# Computed Redesign of a Three-Contact-Region Minibinder Against SufU

## Target surface and starting design

The target was SufU, a bacterial zinc-dependent sulfurtransferase that takes part in iron-sulfur cluster assembly. The binder, a 71-residue helical minibinder, covered three neighboring regions of it. The first was a helix near the target's N-terminus, presenting E4, Y7, E8, L10, I11, Y14 and K15. The second was the short stretch C64, T65 and I66, and the third held S103 and R106. The surface was therefore mixed: a greasy, partly aromatic center with charged groups around it.

All structures and outcomes below were computed, not measured, so every statement about binding is a prediction drawn from models.

Target sequence: MIDETFYEYLISRYKNLRNKGKIENADIVYEEGNPSCGDMIKIYVKLSEDKNVIEDVKFEGKGCTISQVSADILADMVKGKKIEEAKKLDKKEFISELGIELSPIRIKCALLAYKVFKMGAYGIKIDDEKI

Starting binder sequence: NPSGLSLLEITKEILRMVEAGITDARRILRFFQERGYSQQEVEEGLDFAAAMKPEYDPILERVKREVRRLN

In silico complex, binder last:
Amino acid sequence: MIDETFYEYLISRYKNLRNKGKIENADIVYEEGNPSCGDMIKIYVKLSEDKNVIEDVKFEGKGCTISQVSADILADMVKGKKIEEAKKLDKKEFISELGIELSPIRIKCALLAYKVFKMGAYGIKIDDEKI
Amino acid sequence: NPSGLSLLEITKEILRMVEAGITDARRILRFFQERGYSQQEVEEGLDFAAAMKPEYDPILERVKREVRRLN
């Protein structure tokens, strides 16, 4: 049984996306589209001076409301964590934070930001910063 | 911001209409526009309606595509 409180929560987040925007001189910048629903998410990550901790995360995006609200929730989940631990964020753990049962189509929309974050965190910019 | 309550009500009304068998995109859009809601607000409501009732997702996605083809 789906709790209507989670839908009210998601709608409230969508109407007040806290992490939408850009970061100047971000340490990680990565974007990806989802052909299935036409979404696009771009993620900006700013690391601490020692490059070990995520200080801020912002995103820009277009597409369905689910992909955007999911990106906003993801940003809050990883902000403040060590980058090496945030890279290990489990897909099922992320989906559980949304608190709703999604169709296969909407699951792909919800996971776009997760994919973008993981690919960006494991990419060349992450390797350079570990040096 | 009171606009969050408006989106929830749009979402629930869309679901009531679909449950009642109203799935014509023109009729759904016109219903909300006559009540002062924009096409963008209807599209947002369709997204959340599909998330709220996954069994209606195929119907709601089709309605959204048809709404976007209308001006």

In the starting model, binder helix 1 placed L7 and L8 against the target's first helix, with K12 in a salt bridge to E4. Helix 3 supplied E44, D47, F48, A51 and M52, which met the center of the site. Helix 4 supplied P54, D57 and E61 near S103 and R106. Each round below altered the parent, meaning the best design up to that point.

## A50V

The first replacement was A50V, on binder helix 3. A50 made only marginal contact with the target's R106. The entry for A50V listed its predicted effect on binding as unfavorable, and the parent was kept. The new model did not place V50 reliably, so its contacts cannot be read. Valine is bulkier than alanine, and a likely reason is that this spot had little room for the extra volume.

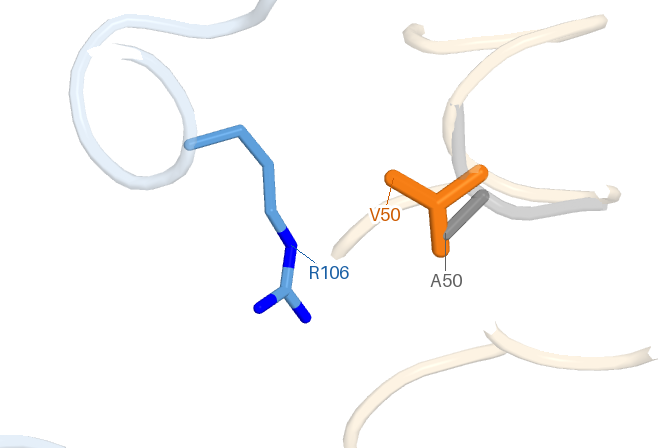
Close-up of A50V with the target's R106; the old side chain is gray, the new one orange and the target's residues blue. These views use one predicted model apiece and draw its polar contacts as dashes; some don't hold up in repeat predictions, and the text doesn't count them.

## L8F, F48Q and M52F

This round combined three replacements. L8, on helix 1, packed against E8 and I11 of the target. F48, on helix 3, lay against L10, I11, Y14, T65 and I66, and M52, one turn further along that helix, touched E4 and Y7. In silico, the triple variant's affinity declined relative to the parent, which stayed in place. No dependable pose was available for the new side chains. F48Q put a polar amide among mostly nonpolar neighbors, which may have contributed, but the three effects cannot be separated.

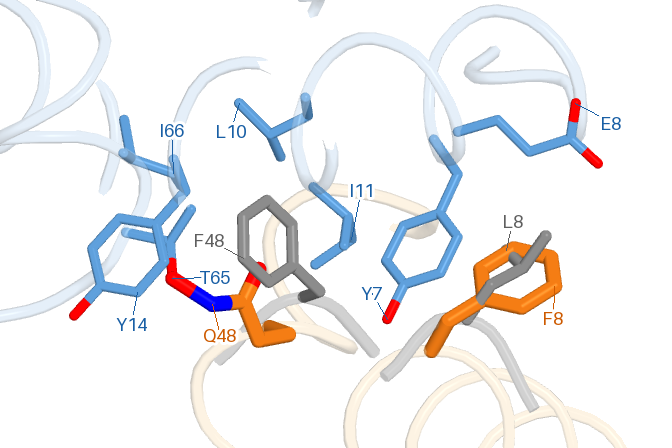
Close-up of L8F and F48Q with the target's Y7, E8, L10, I11, Y14, T65 and I66.

## Y37S and E61D

Y37, in a binder loop, had no lasting contact with the target. E61, on helix 4, formed a salt bridge with the target's R106, and E61D kept the negative charge on a shorter side chain. With both replacements made, modeled binding to the target rose, and the pair was carried forward. D61 retained the salt bridge and also packed against I105, while the unchanged D47 gained a salt bridge of its own with R106. The added acidic contact with a positive arginine plausibly helped. S37 still touched nothing on the target, though its share of the gain was not tested separately.

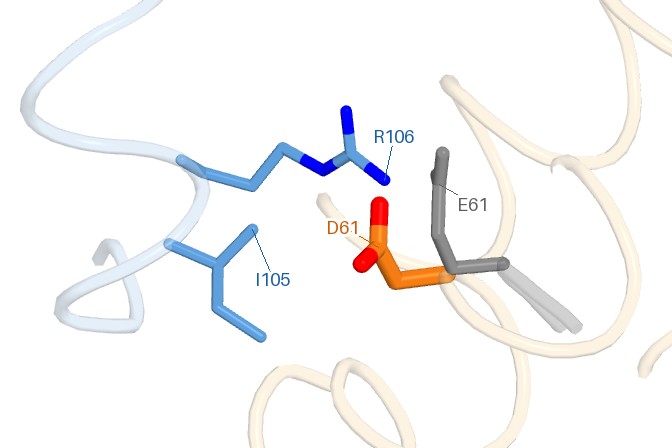
Close-up of E61D with the target's I105 and R106.

## D47V

D47, on helix 3, was one of the busiest polar residues of the parent. Its side chain hydrogen-bonded to both the backbone and the side chain of T65, formed a salt bridge with R106, and packed against C64 and T65. The annotation for D47V was strongly affinity-reducing, again a prediction, and D47 was retained. V47 had no reliable modeled position. Valine carries no charge and its side chain cannot hydrogen-bond, so loss of those polar interactions is the probable cause.

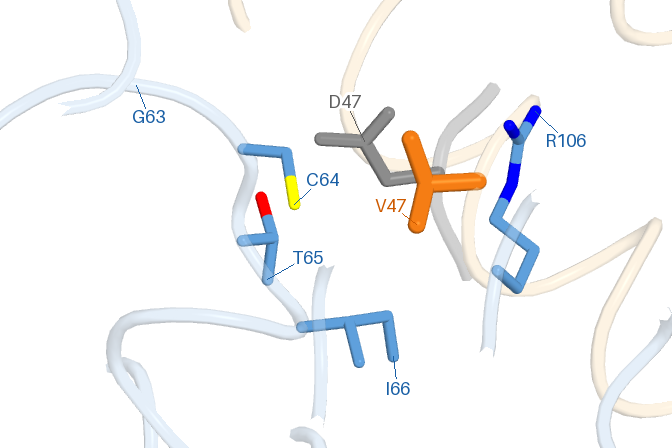
Close-up of D47V with the target's G63, C64, T65, I66 and R106.

## L8R, A50T and P58R

Three positions changed together here. L8 packed against E8 and I11, A50 brushed R106, and P58, on helix 4, had slight contact with I105. What was modeled was the combination of L8R, A50T and P58R, and it appeared to impair binding severely. The parent was unchanged. The new side chains could not be placed with confidence. Replacing leucine with charged arginine beside I11 may have cost nonpolar contact, but the round does not show which replacement did the most harm.

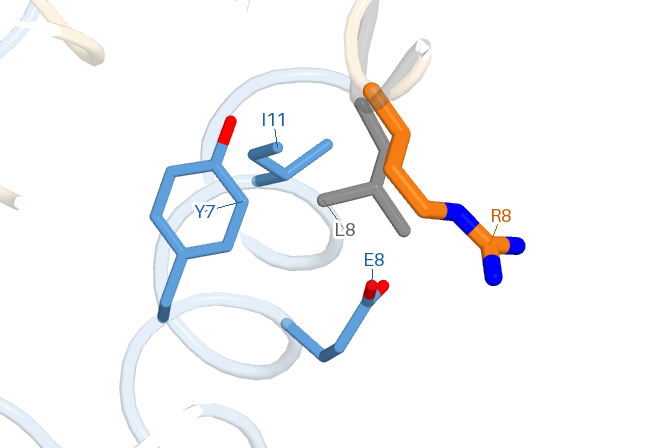
Close-up of L8R with the target's Y7, E8 and I11.

## A50D

A50D tested an acidic side chain at the position that sat at the edge of R106. On charge alone, aspartate might be expected to attract that arginine. Judged against the parent, however, the variant's predicted hold on the target was much looser, and A50 stayed. No trustworthy pose showed D50 pairing with R106. The contacts do not explain the size of the loss; the simplest inference is that opposite charge was not enough to make a larger, polar residue acceptable here.

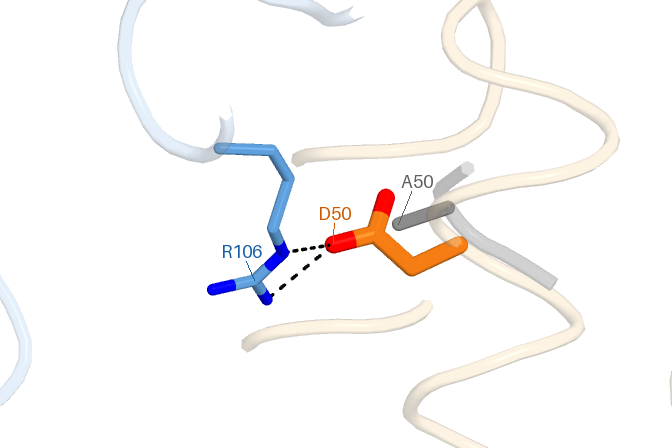
Close-up of A50D with the target's R106.

## A51R

A51, next along helix 3, met the target through its own backbone, which hydrogen-bonded to Y7. A51R put a long, positively charged side chain at this small residue's position. The entry for A51R listed a strongly unfavorable predicted effect, and alanine was kept. The model gave no confident placement for R51. Its size and charge, close to a nonpolar part of the site, are the likely problem.

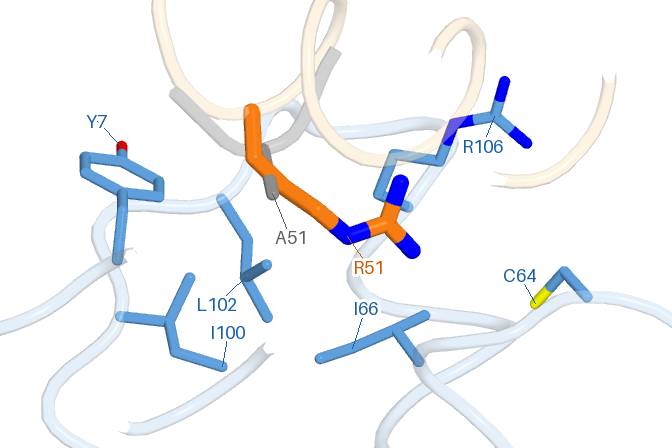
Close-up of A51R with the target's Y7, C64, I66, I100, L102 and R106.

## E44V, F48T and D57S

This round altered three interface residues at once. E44 hydrogen-bonded to Y14 and packed against Y14 and T65. F48 filled the center of the site, touching L10, I11, Y14, T65 and I66. D57, on helix 4, hydrogen-bonded to S103, formed a salt bridge with R106, and packed against S103, I105 and R106. In silico, the triple variant's affinity declined relative to the parent, which was retained. None of the new side chains had a dependable pose. Together the replacements removed two acidic groups and an aromatic ring, a plausible collective reason, with no way to apportion the loss.

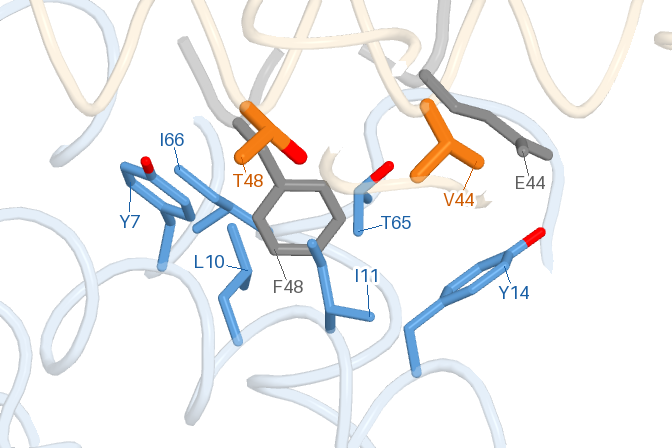
Close-up of E44V and F48T with the target's Y7, L10, I11, Y14, T65 and I66.

## D57E

D57E revisited helix 4 alone. The parent's D57 hydrogen-bonded to S103, packed against S103, I105 and R106, and held a salt bridge with R106. Glutamate has the same charge on a side chain one carbon longer. Modeled binding to the target rose, and E57 joined the parent. It preserved the hydrogen bond to S103 and the salt bridge with R106, along with packing against I105 and R106. D47's salt bridge with R106 was lost, so the gain was not a simple increase in contacts. A longer acid may simply have suited this position better.

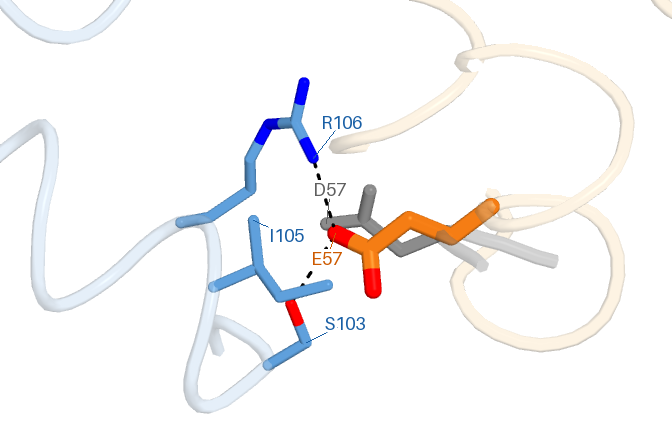
Close-up of D57E with the target's S103, I105 and R106.

## K53F

K53 sat in the loop between helices 3 and 4 and had no steady contact with the target. K53F replaced its charged, flexible side chain with an aromatic one. The computed annotation was strongly affinity-reducing, and K53 remained. F53 could not be placed confidently, and the parent's contacts offer no direct explanation, since lysine had no evident role at the interface. A large nonpolar group may have been poorly tolerated in this loop.

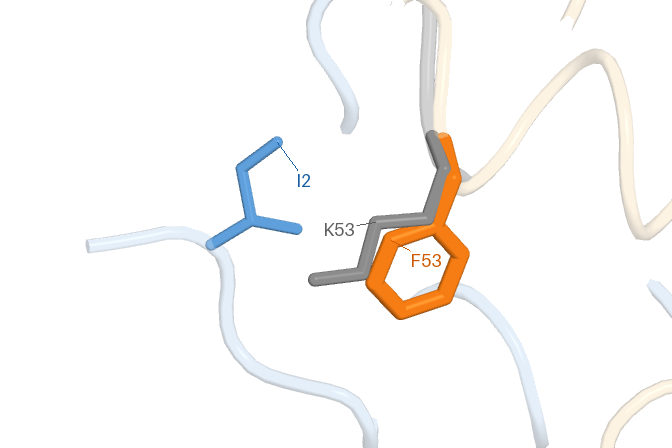
Close-up of K53F with the target's I2.

## M52F

M52F, previously modeled only alongside two other replacements, was now tested by itself. In the current parent, M52 packed against Y7. What was modeled appeared to enhance binding to the target, and F52 was carried forward. The new residue packed against Y7, I11 and I100, and its backbone hydrogen-bonded to Y7. A broad aromatic side chain suits this nonpolar and aromatic group, which probably accounts for at least part of the gain. The earlier triple variant's loss therefore need not be charged to M52F.

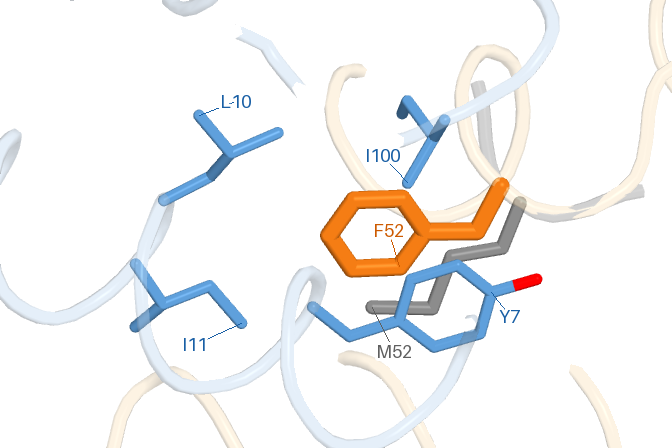
Close-up of M52F with the target's Y7, L10, I11 and I100.

## F48W and F52A

The next round enlarged one aromatic residue and removed its neighbor. F48 packed against L10, I11, Y14, T65 and I66; F52 packed against Y7, I11 and I100, with its backbone hydrogen-bonded to Y7. Judged against the parent, the double variant's predicted hold was much looser, and both phenylalanines stayed. W48 kept all of F48's contacts, added Y7 and V69, and hydrogen-bonded to T65. A52 retained only packing against Y7. More contacts at position 48 evidently did not offset the overall cost; lost nonpolar contact at position 52 is a plausible contributor, though the pair was not separated.

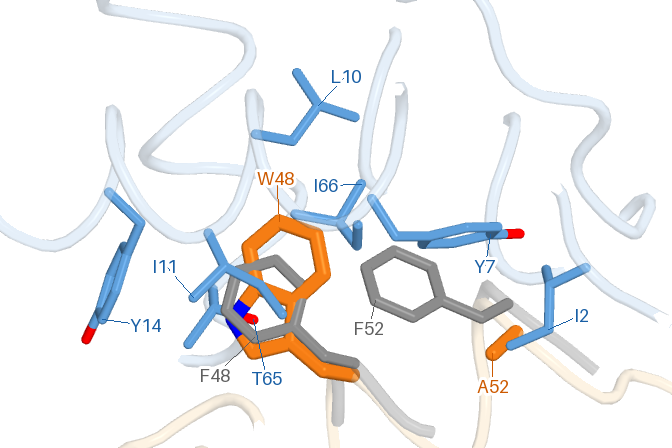
Close-up of F48W and F52A with the target's I2, Y7, L10, I11, Y14, T65 and I66.

## F48Y

F48Y kept the aromatic ring of F48 but added a hydroxyl group. The parent residue still packed against L10, I11, Y14, T65 and I66. The entry for F48Y listed a strongly unfavorable predicted effect, and F48 was kept. Y48 had no reliable pose. Since the ring was preserved, the likely difficulty was the added polar group in a mainly nonpolar setting.

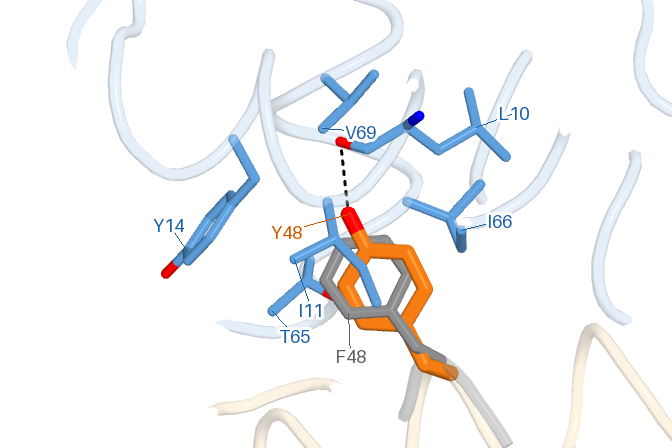
Close-up of F48Y with the target's L10, I11, Y14, T65, I66 and V69.

## L8M, E55Q and K64F

L8M exchanged one nonpolar side chain for a more flexible one at a position packed against E8 and I11. On helix 4, E55 had no steady target contact and K64 only grazed C64; these became Q55 and F64. In silico, the triple variant's affinity improved over the parent, and all three replacements were carried forward. M8 kept its contacts with E8 and I11 and added Y7. D47 regained its salt bridge with R106 and its hydrogen bond to the side chain of T65, while F48 lost contact with I66 and E57 stopped packing against R106. Q55 and F64 had no steady contacts. M8's wider nonpolar reach may have helped, but the credit remains shared.

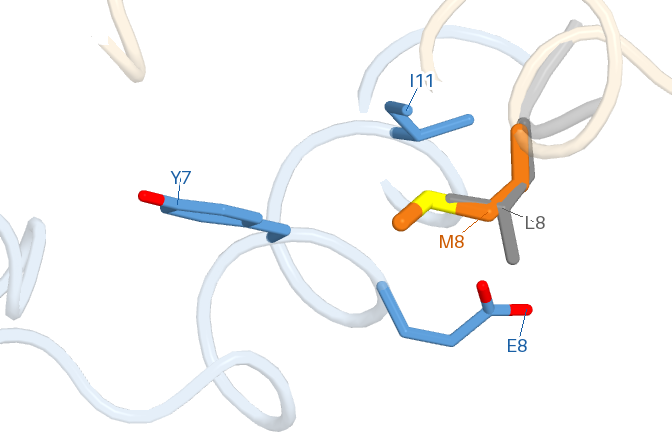
Close-up of L8M with the target's Y7, E8 and I11.

## M8L, A50D and A51Q

This round restored leucine at position 8 and placed polar residues at two small positions on helix 3. M8 packed against Y7, E8 and I11, A50 lay at the margin of R106, and A51 now packed against I66. Modeled binding to the target dropped sharply, and the parent was unchanged. The new side chains had no confident placement. A50D had already been strongly unfavorable alone in an earlier parent, so it may have contributed here, but the effects of M8L and A51Q remain unresolved.

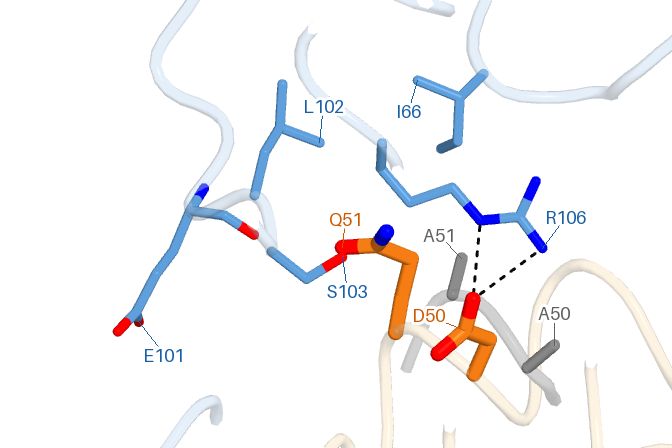
Close-up of A50D and A51Q with the target's I66, E101, L102, S103 and R106.

## A51V

A51V was a smaller, nonpolar change at the residue that packed against I66. The annotation was affinity-reducing, as a prediction, and A51 stayed. V51 kept the contact with I66 and added one with R106, so lost contact does not explain the result. The extra bulk may have carried a cost that the contacts do not show.

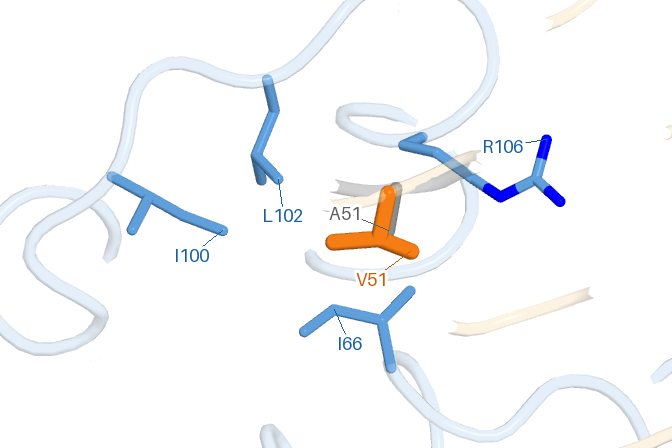
Close-up of A51V with the target's I66, I100, L102 and R106.

## L7F and F52V

The last round changed L7, which packed against I11, Y14 and K15, and F52, which packed against Y7, I11 and I100 and made a backbone hydrogen bond to Y7. What was modeled appeared to impair binding severely, so both parent residues were retained. F7 kept the same three contacts, whereas V52 lost I11 and the backbone hydrogen bond. Nearby, T11 gained packing against I11, and K12 gained packing and a salt bridge with E8; M8 lost Y7, and A51 lost I66. The smaller, nonaromatic side chain at position 52 is a reasonable suspect, but L7F cannot be cleared.

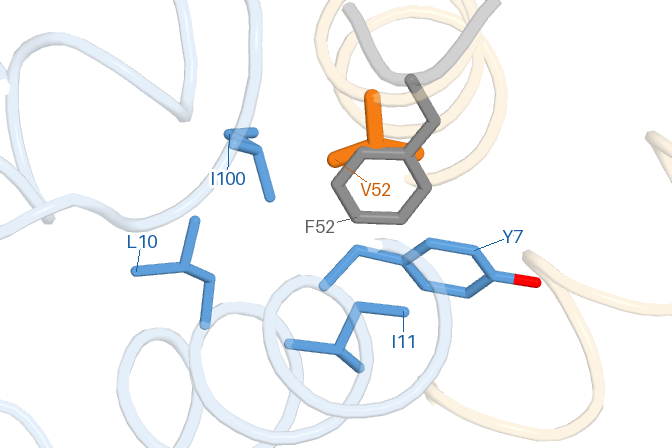
Close-up of F52V with the target's Y7, L10, I11 and I100.

## Final design

The best design was the parent that emerged from the L8M, E55Q and K64F round. It carried seven replacements relative to the start: L8M, Y37S, M52F, E55Q, D57E, E61D and K64F. Its predicted binding was far better than that of the starting design, and its interface was modeled with confidence.

Final binder sequence: NPSGLSLMEITKEILRMVEAGITDARRILRFFQERGSSQQEVEEGLDFAAAFKPQYEPILDRVFREVRRLN

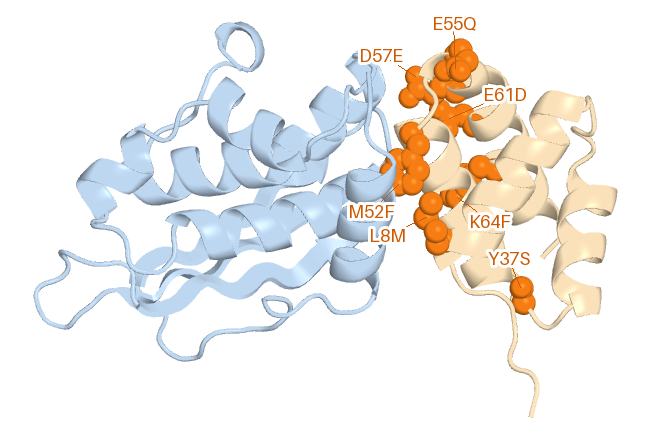
The whole final complex, with the target in pale blue, the binder in pale orange and the side chains that differ from the start shown as orange spheres.

## What this target wants from a binder

The predictions favor a nonpolar center bordered by acidic side chains. At position 48, they favor phenylalanine: tyrosine alone was strongly unfavorable, and glutamine, threonine and tryptophan appeared only in losing combinations. At position 52, phenylalanine was favored over methionine when tested alone, matching the target's Y7, I11 and I100. Alanine and valine there also lost, but always with a second change. L7 and M8 supply nonpolar contact to the first helix, although the advantage of methionine over leucine was never isolated.

Around R106, the predictions favor negative charge. D47 also engages T65, and its replacement by valine was costly. Glutamate was preferred to aspartate at position 57, whereas aspartate at position 61 improved binding only in company with Y37S. E44 hydrogen-bonds to Y14 and is best kept, though its loss was tested only in combination.

Positions 50 and 51 are best left as alanine. Valine was unfavorable at both, as were aspartate at 50 and arginine at 51, even though R106 might seem to invite an acid at position 50. Phenylalanine at position 53 is also best avoided. The broader lesson is that size, polarity and charge must suit each position, and that added contacts alone did not guarantee stronger predicted binding.